The starting design was a nanobody, modelled against a largely helical face of FliS, a flagellar export chaperone from Acidithiobacillus.

Target sequence: MPLSLPMEEARNVSMQQLPLMLTADPIRGLSGDRTDGLILLGLEGIVEYMRRIRVAIERRDAAAKKSAMERAQQIVQHLLVNLDEDLPTEQLLRLDSLYRYLLLKLAHANLFNEAQAILACRPIVDDLRGLWMVILSSSSEHSGSFSGQVDFERMLVG

Starting nanobody sequence: EVQLVESGGGLVQAGGSLRLSCAASGFIFSFDIMTWYRQAPGKEREWVAAITDSGRAQYADSVKGRFTISRDNSKNTVYLQMNSLKPEDTAVYYCNVEEIRIGEPDKTYWGQGTQVTVSS

The predicted pose of the binder on its target:
């Protein structure tokens, strides 16, 4: 498998799926040269799979729901396992806690099989996105090696 | 309301060890961060070590390799094992809990502190 992503033994299927999930639909139009953009793309993927879960519930399509739920959970797990240990402590620990809380809420929503339970997960993703936007803006300034041509603010406005 | 009680402080010679405990009473929300801070005489309070409810831990550079934070969620207790103590570690050590709240600022609780004195 050419993905080279970190793996946990119990997560072999999820590692196989993660790059495919991130590349499955190019309609987002995010810049192709963005640094650390895979994190934001992953969060957008989670939102899209949550939408597909809601549609599958409304259509009573159990197979589509199962597939979309598994992919959403796998993206969250990937982001959690690959948290950079060198992040500032406050940001690192808050991200870890938010990802774990999201996994808990997604598992709970899966059991309830209700679209409203999936909607309750969205504020957690919004908090994650907000925190990452702050982190990535700070990282761009501290890196300096990004040549200044990578403008995260321009990308985020788009 | 969460109440935090630190214990385990005392006087120790340089090179010695101490283990601090912080017991939380009341309910601790599932997604929290438990943190040790310290304040030396005449200095600002500084962060020492933190641990999430899942056990992910981080340390200040000045204590890495000497201090170990751990927690027992069944007892709502956090521990700080302090080894190879130096006179510079002399301070009042405070326990802190930060309750993670979605879409709102976190809520923070503080203990009363426990004195650690390291003599040379």
């Amino acid at each position: 498998m050419p993905l080279s992503l970190p793996m946990e033994e119990a997560r072999n299927v999820s590692m196989q799926q993660l790059p495919l999930m991130l590349t499955a639909d190019p309609i987002r139009g995010l810049s192709g040269d963005r640094t650390d953009g895979l994190i934001l793309l992953g969060l957008e993927g989670i939102v899209e799979y949550m939408r597909r879960i809601r549609v599958a519930i409304e259509r009573r399509d159990a197979a589509a729901k199962k597939s979309a739920m598994e992919r959403a959970q796998q993206i969250v797990q990937h982001l959690l396992v690959n948290l950079d240990e060198d992040l500032p402590t406050e940001q690192l620990l808050r991200l870890d806690s938010l990802y774990r809380y999201l996994l808990l809420k997604l598992a709970h929503a899966n059991l309830f099989n209700e679209a409203q339970a999936i909607l309750a997960c969205r504020p957690i993703v919004d908090d994650l996105r907000g925190l990452w936007m702050v982190i990535l803006s700070s990282s761009s300034e501290h890196s300096g090696s990004f040549s200044g041509q990578v403008d995260f603010e321009r990308m985020l406005v788009g | 309301e969460v109440q935090l009680v630190e214990s385990g402080g005392g006087l120790v010679q340089a090179g010695g060890s101490l283990r601090l405990s912080c017991a939380a009473s009341g309910f601790i929300f599932s997604f929290d961060i438990m943190t040790w801070y310290r304040q030396a005489p005449g200095k600002e309070r500084e962060w020492v070590a933190a641990i999430t409810d899942s056990g992910r831990a981080q340390y200040a550079d000045s204590v890495k390799g000497r201090f170990t934070i751990s927690r027992d969620n069944s007892k709502n207790t956090v521990y700080l094992q302090m080894n190879s103590l130096k006179p510079e570690d002399t301070a009042v050590y405070y326990c802190n809990v930060e309750e993670i709240r979605i879409g709102e600022p976190d809520k923070t609780y503080w203990g009363q502190g426990t004195q650690v004195t390291v003599s040379s």

Residues are numbered sequentially along each chain, not by an antibody numbering scheme. All the complexes described here were computer models, and the binding outcomes were predictions drawn from them, not measurements.

At one end of the site, the nanobody's CDR2 residues Thr52, Arg56 and Gln58 gathered around the target's Leu93, with Arg56 also reaching the target's acidic Glu85 and Asp96. Framework Trp47 rested on the target's Thr89. In CDR1, Ile33 touched the target's Leu93 and Arg94, and Phe31 its Tyr101. CDR3 covered the other end, placing Ile102 on a nonpolar patch, the backbone of Gly103 beside the target's Asp127, and Asp106 against its Arg94. The binder's Glu98 lay near the target's Glu90, a like charge. Each mutant was made from the working design, meaning the best one so far, and compared with it.

The first mutant changed the binder's Phe31 to Tyr, at the point where CDR1 leaned on the target's Tyr101. It was predicted to impair binding severely. The model found no reliable pose, so there were no new contacts to inspect. Tyrosine adds only a hydroxyl, but that group lengthens the side chain and needs a hydrogen-bond partner, and this spot may have offered neither room nor partner.

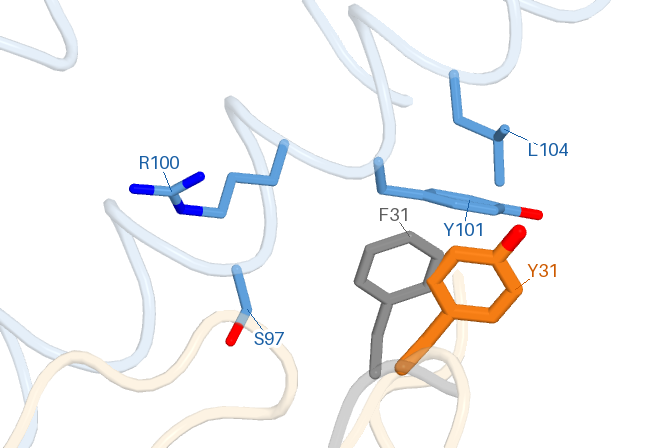
Phe31 to Tyr beside the target's Ser97, Arg100, Tyr101 and Leu104, with the old side chain in gray, the new one in orange and target residues in blue. Here and below, any dashes link polar atoms that lie close in one sampled model; the text counts only contacts that most of the models share.

The next mutant combined Phe31 to Tyr with Asp32 to Tyr. Phe31 lay against the target's Tyr101, while its neighbour Asp32 had no consistent target contact. The modelled interface deteriorated sharply, and the binder's placement became uncertain. Since Tyr31 alone had done the same, little could be learned about Tyr32 except that it offered no rescue.

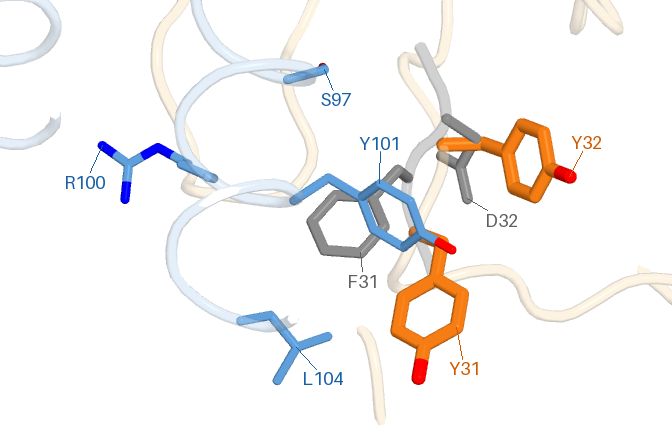
Phe31 to Tyr and Asp32 to Tyr, overlaid on the earlier pose, near the target's Ser97, Arg100, Tyr101 and Leu104.

In CDR2, the mutation Thr52 to Phe replaced a small residue that sat on the target's Leu93. Predicted binding fell steeply, with no dependable pose. A phenyl ring can pair well with leucine, but several binder side chains already surrounded Leu93, and the ring was probably too large to join them.

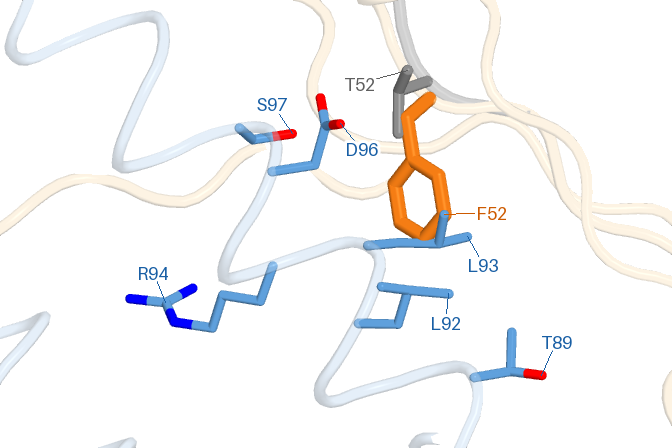
Thr52 to Phe, overlaid on the earlier pose, with the target's Leu93 and neighbours including Thr89, Leu92 and Asp96.

Phe31 to Tyr was then paired with Arg56 to Tyr. Besides the ring contacting the target's Tyr101, this altered an arginine that formed salt bridges to the target's Glu85 and Asp96 and lay against Leu93. The pair was predicted to impair binding greatly, and no convincing complex emerged. Losing two salt bridges would plausibly be costly, but Tyr31 was enough by itself to account for the result.

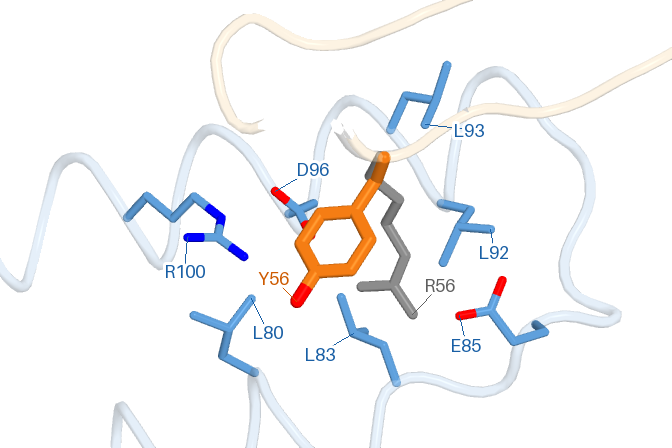
Arg56 to Tyr, overlaid on the earlier pose, among target residues including Glu85, Leu93 and Asp96.

Gly103 to Lys put a long, positive side chain on the CDR3 residue whose backbone hydrogen-bonded to the target's Asp127. The modelled interface became far worse, and the pose could not be trusted. Lysine beside aspartate looks attractive on paper, but a side chain this long may have been hard to accommodate while the backbone stayed close enough to bond.

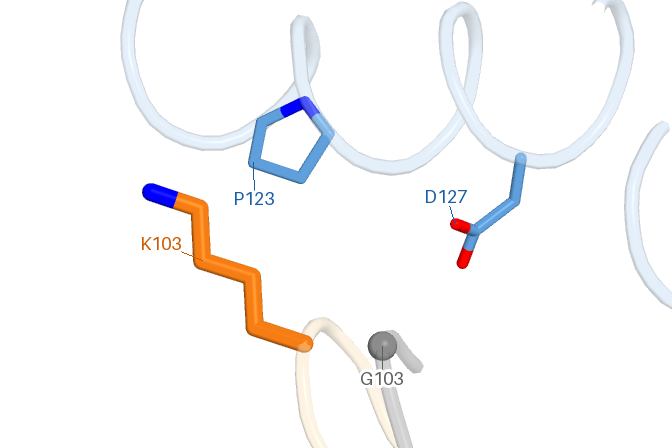
Gly103 to Lys near the target's Pro123 and Asp127.

Another mutant joined Asp32 to Tyr with Ser54 to Ala. Asp32 made no regular contact with the target, and Ser54, in CDR2, only grazed the target's Asp96 and Arg100. The prediction was a large loss of binding, without a well-defined pose. Such marginal contacts did not explain it. Either the added ring or the lost hydroxyl might have disturbed a loop, and the two could not be told apart.

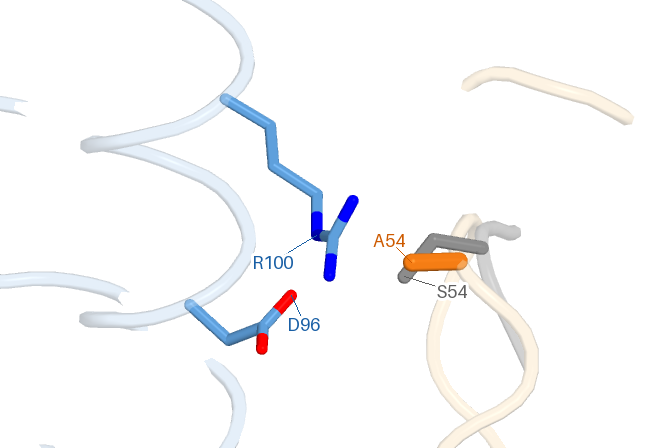
Ser54 to Ala, overlaid on the earlier pose, near the target's Asp96 and Arg100.

Gln58 to Leu altered a CDR2 residue with two jobs: it packed against the target's Thr89, Leu92 and Leu93, and it hydrogen-bonded to Glu85. The modelled interface deteriorated badly, leaving the binder with no settled position. Leucine might suit the nonpolar neighbours, but it is shorter and branched and has nothing to offer a carboxylate. The position seemed to call for a slender side chain with a polar tip.

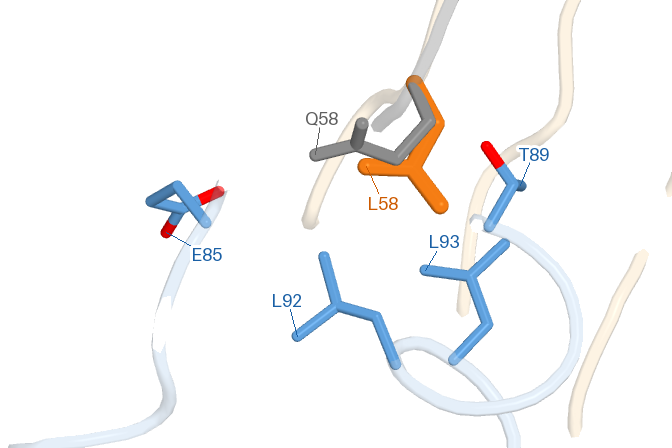
Gln58 to Leu, overlaid on the earlier pose, with the target's Glu85, Thr89, Leu92 and Leu93.

Back in CDR1, Phe29 to Ser exchanged a large aromatic residue, which had no lasting target contact, for a small polar one. This was predicted to improve binding, and the mutant became the working design. Ser29 made no lasting contact either, so any benefit was presumably indirect, perhaps through the shape of the loop.

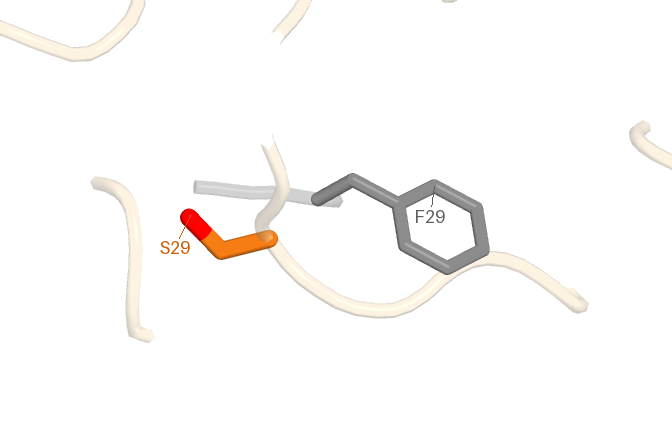
Phe29 to Ser, with no target residue close enough to be drawn.

With Ser29 in place, Glu104 to Arg reversed a charge in CDR3, at a residue that did not consistently touch the target. Predicted binding dropped a long way, and no reliable pose was found. The contacts gave no explanation, although a charge reversal could have unsettled the loop that carried the binder's Ile102 and Gly103.

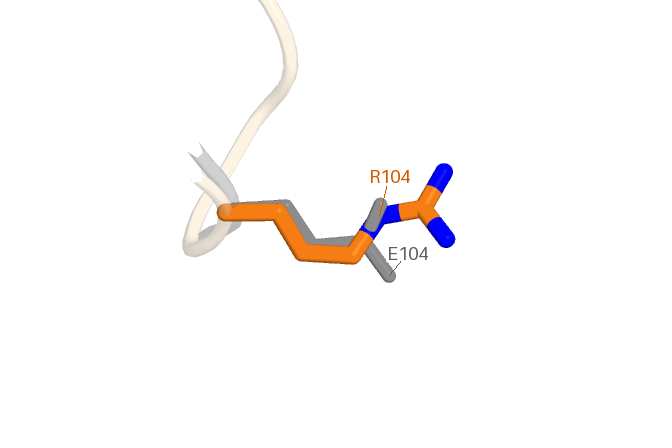
Glu104 to Arg, overlaid on the earlier pose, with no target residue near enough to be drawn.

Ile102 to Tyr changed the CDR3 residue that nestled against the target's Tyr101, Pro123 and Ile124. The mutation was predicted to impair binding heavily, and the model could not place the binder with confidence. That patch likely suited a compact aliphatic group better than a long, flat ring ending in a hydroxyl.

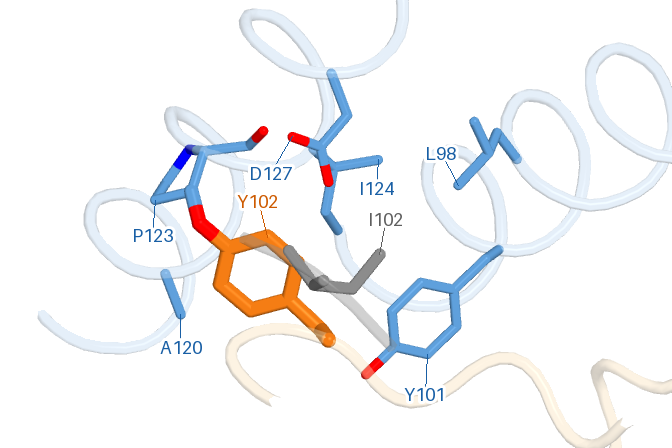
Ile102 to Tyr among target residues including Leu98, Tyr101, Pro123 and Ile124.

Asp106 to Gly removed the CDR3 side chain that formed a salt bridge with the target's Arg94. A major deterioration of the modelled interface followed, with no credible pose. The lost charge pair was the simplest explanation, though glycine's flexibility could also have loosened the loop.

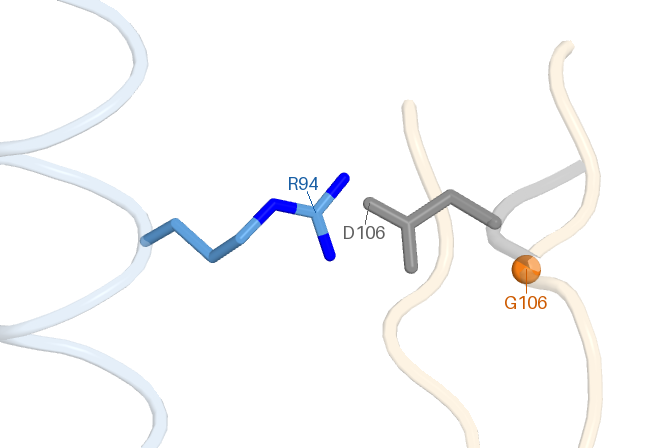
Asp106 to Gly beside the target's Arg94.

Thr52 to Val and Ile100 to Arg were tested together. The binder's Thr52 contacted the target's Leu93, and its Ile100 brushed the target's Arg94, Ser97 and Leu98. Binding was predicted to be much weaker, and the pose was unresolved. Valine is close to threonine in shape but lacks its hydroxyl, while Arg100 would bring a positive charge near the target's Arg94. Repulsion was a reasonable suspect, but neither mutation was tested alone.

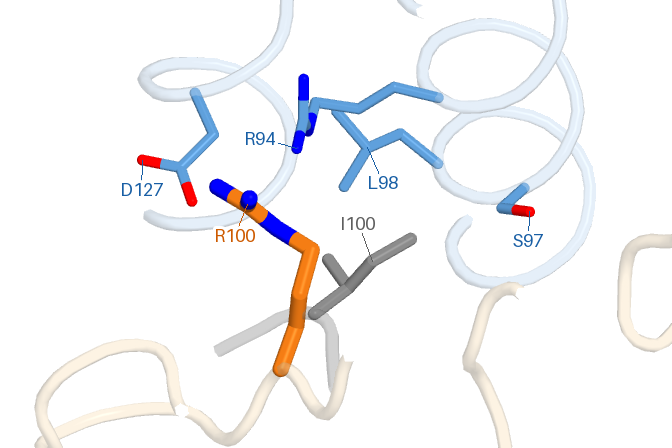
Ile100 to Arg, overlaid on the earlier pose, near the target's Arg94, Ser97, Leu98 and Asp127.

A further pair was Arg56 to Leu and Ile100 to Phe. Arg56 bridged the target's Glu85 and Asp96 and packed on Leu93, whereas Ile100 made only its light contacts around the target's Arg94. The modelled interface deteriorated greatly, again without a trustworthy pose. Leucine could not replace the salt bridges, and phenylalanine may have crowded the target's helix. Either or both could have been responsible.

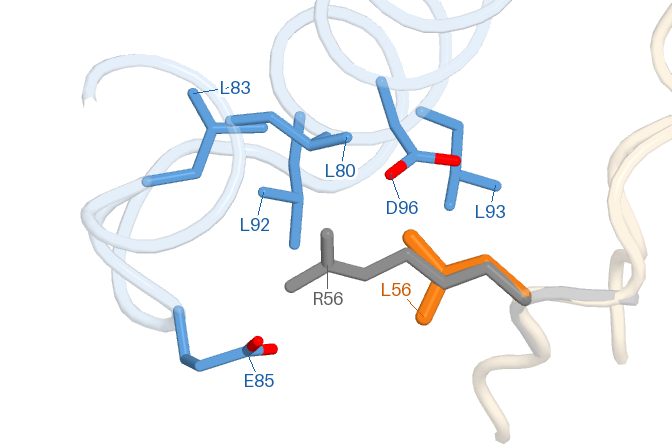
Arg56 to Leu, overlaid on the earlier pose, among target residues including Glu85, Leu92, Leu93 and Asp96.

Phe31 to Leu returned to the CDR1 ring that rested on the target's Tyr101. This mutation was predicted to improve binding greatly, and it joined Ser29 in the working design. Leu31 kept the contact with Tyr101 and added one with the target's Ser97. Set beside the tyrosine result, this suggested a tight, nonpolar spot, where a smaller aliphatic side chain could settle against the helix more closely than either ring.

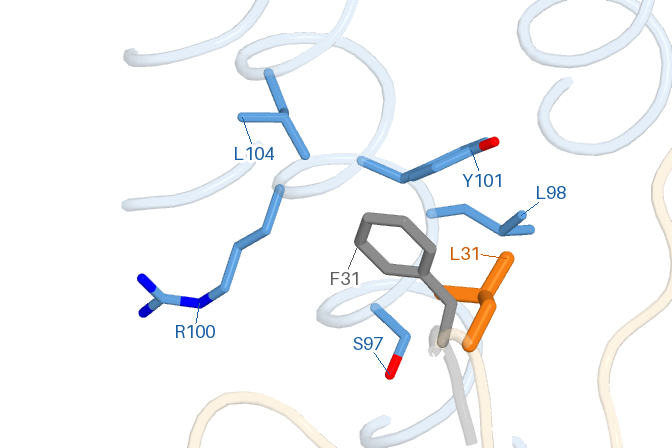
Phe31 to Leu with the target's Ser97, Leu98, Arg100, Tyr101 and Leu104.

Asp32 to Asn and Gln58 to Lys came next, in a single mutant. Asp32 still had no consistent target contact. In the working design, Gln58 lay against the target's Thr89, Leu92 and Leu93 but no longer showed its hydrogen bond to Glu85. The modelled interface improved, and both mutations were carried forward. Lys58 preserved the packing and formed a salt bridge with Glu85, while Asn32 stayed out of steady contact. Lysine offers a carbon chain for the leucines and, unlike Leu58, a charged tip for the glutamate. That made it the likelier contributor, though a role for Asn32 could not be excluded.

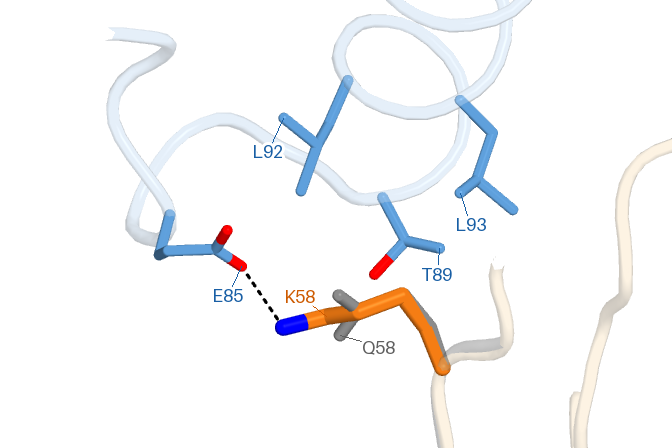
Gln58 to Lys, with the old binder overlaid on the new pose, beside the target's Glu85, Thr89, Leu92 and Leu93.

Gly103 to Ser added a small side chain where the binder's backbone bonded to the target's Asp127. Predicted binding was essentially unchanged, so the working design kept glycine. Ser103 made the same backbone hydrogen bond. The position evidently did not require glycine, and the earlier trouble with lysine more likely came from its size or charge.

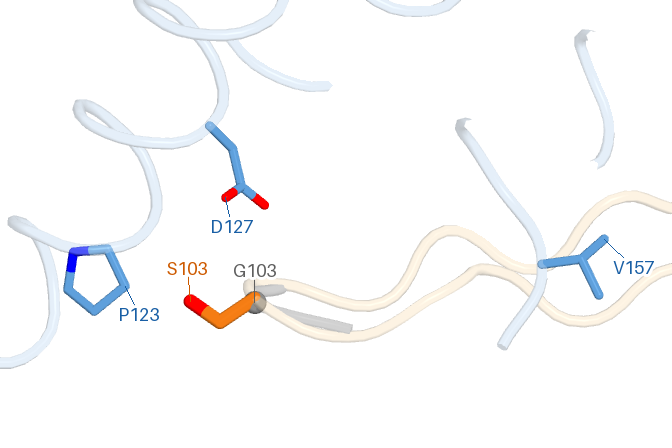
Gly103 to Ser near the target's Pro123, Asp127 and Val157.

The best design overall therefore carried Phe29 to Ser, Phe31 to Leu, Asp32 to Asn and Gln58 to Lys. It was predicted to bind far better than the starting nanobody, and its interface was modelled with confidence. Some unmutated residues had also shifted their contacts: the binder's Glu98 now formed a salt bridge with the target's Arg94, and Ile100 packed against that same arginine.

Final nanobody sequence: EVQLVESGGGLVQAGGSLRLSCAASGFISSLNIMTWYRQAPGKEREWVAAITDSGRAKYADSVKGRFTISRDNSKNTVYLQMNSLKPEDTAVYYCNVEEIRIGEPDKTYWGQGTQVTVSS

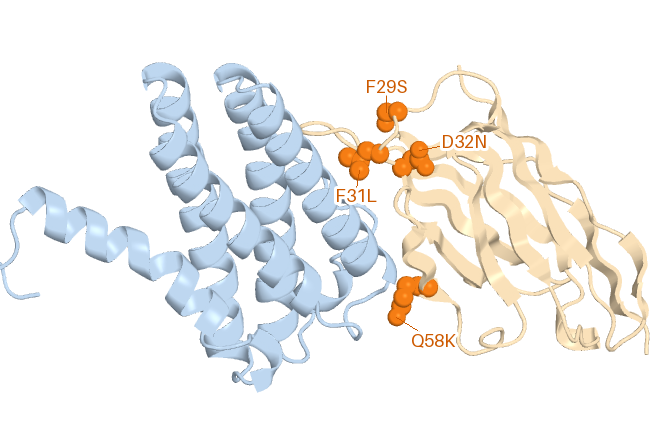
The whole final complex, with the target in pale blue, the binder in pale orange and the side chains that differ from the start as orange spheres.

Taken together, the predictions favored a binder that covered the target's nonpolar spots with modestly sized side chains and matched the charges around them. The target's Thr89, Leu92 and Leu93 were covered by the binder's Ile33, Trp47 and Thr52 and by the carbon chains of Arg56 and Lys58. The positive tips of those last two suited the target's Glu85 and, for Arg56, Asp96, while acidic Glu98 and Asp106 suited its Arg94. Around the target's Tyr101, the models preferred aliphatic residues, Leu at binder position 31 and Ile at 102. Position 103 needed to present its backbone to the target's Asp127, which Gly and Ser both did.

The predictions went against Tyr at binder positions 31 and 102, Phe at 52, Leu at 58, Lys at 103 and Gly at 106. Replacing Arg56 or Ile100 also looked unfavorable, though only in double mutants. Residues outside the contact surface deserved care as well, since the models favored Ser over Phe at 29 and strongly disfavored Arg in place of Glu104.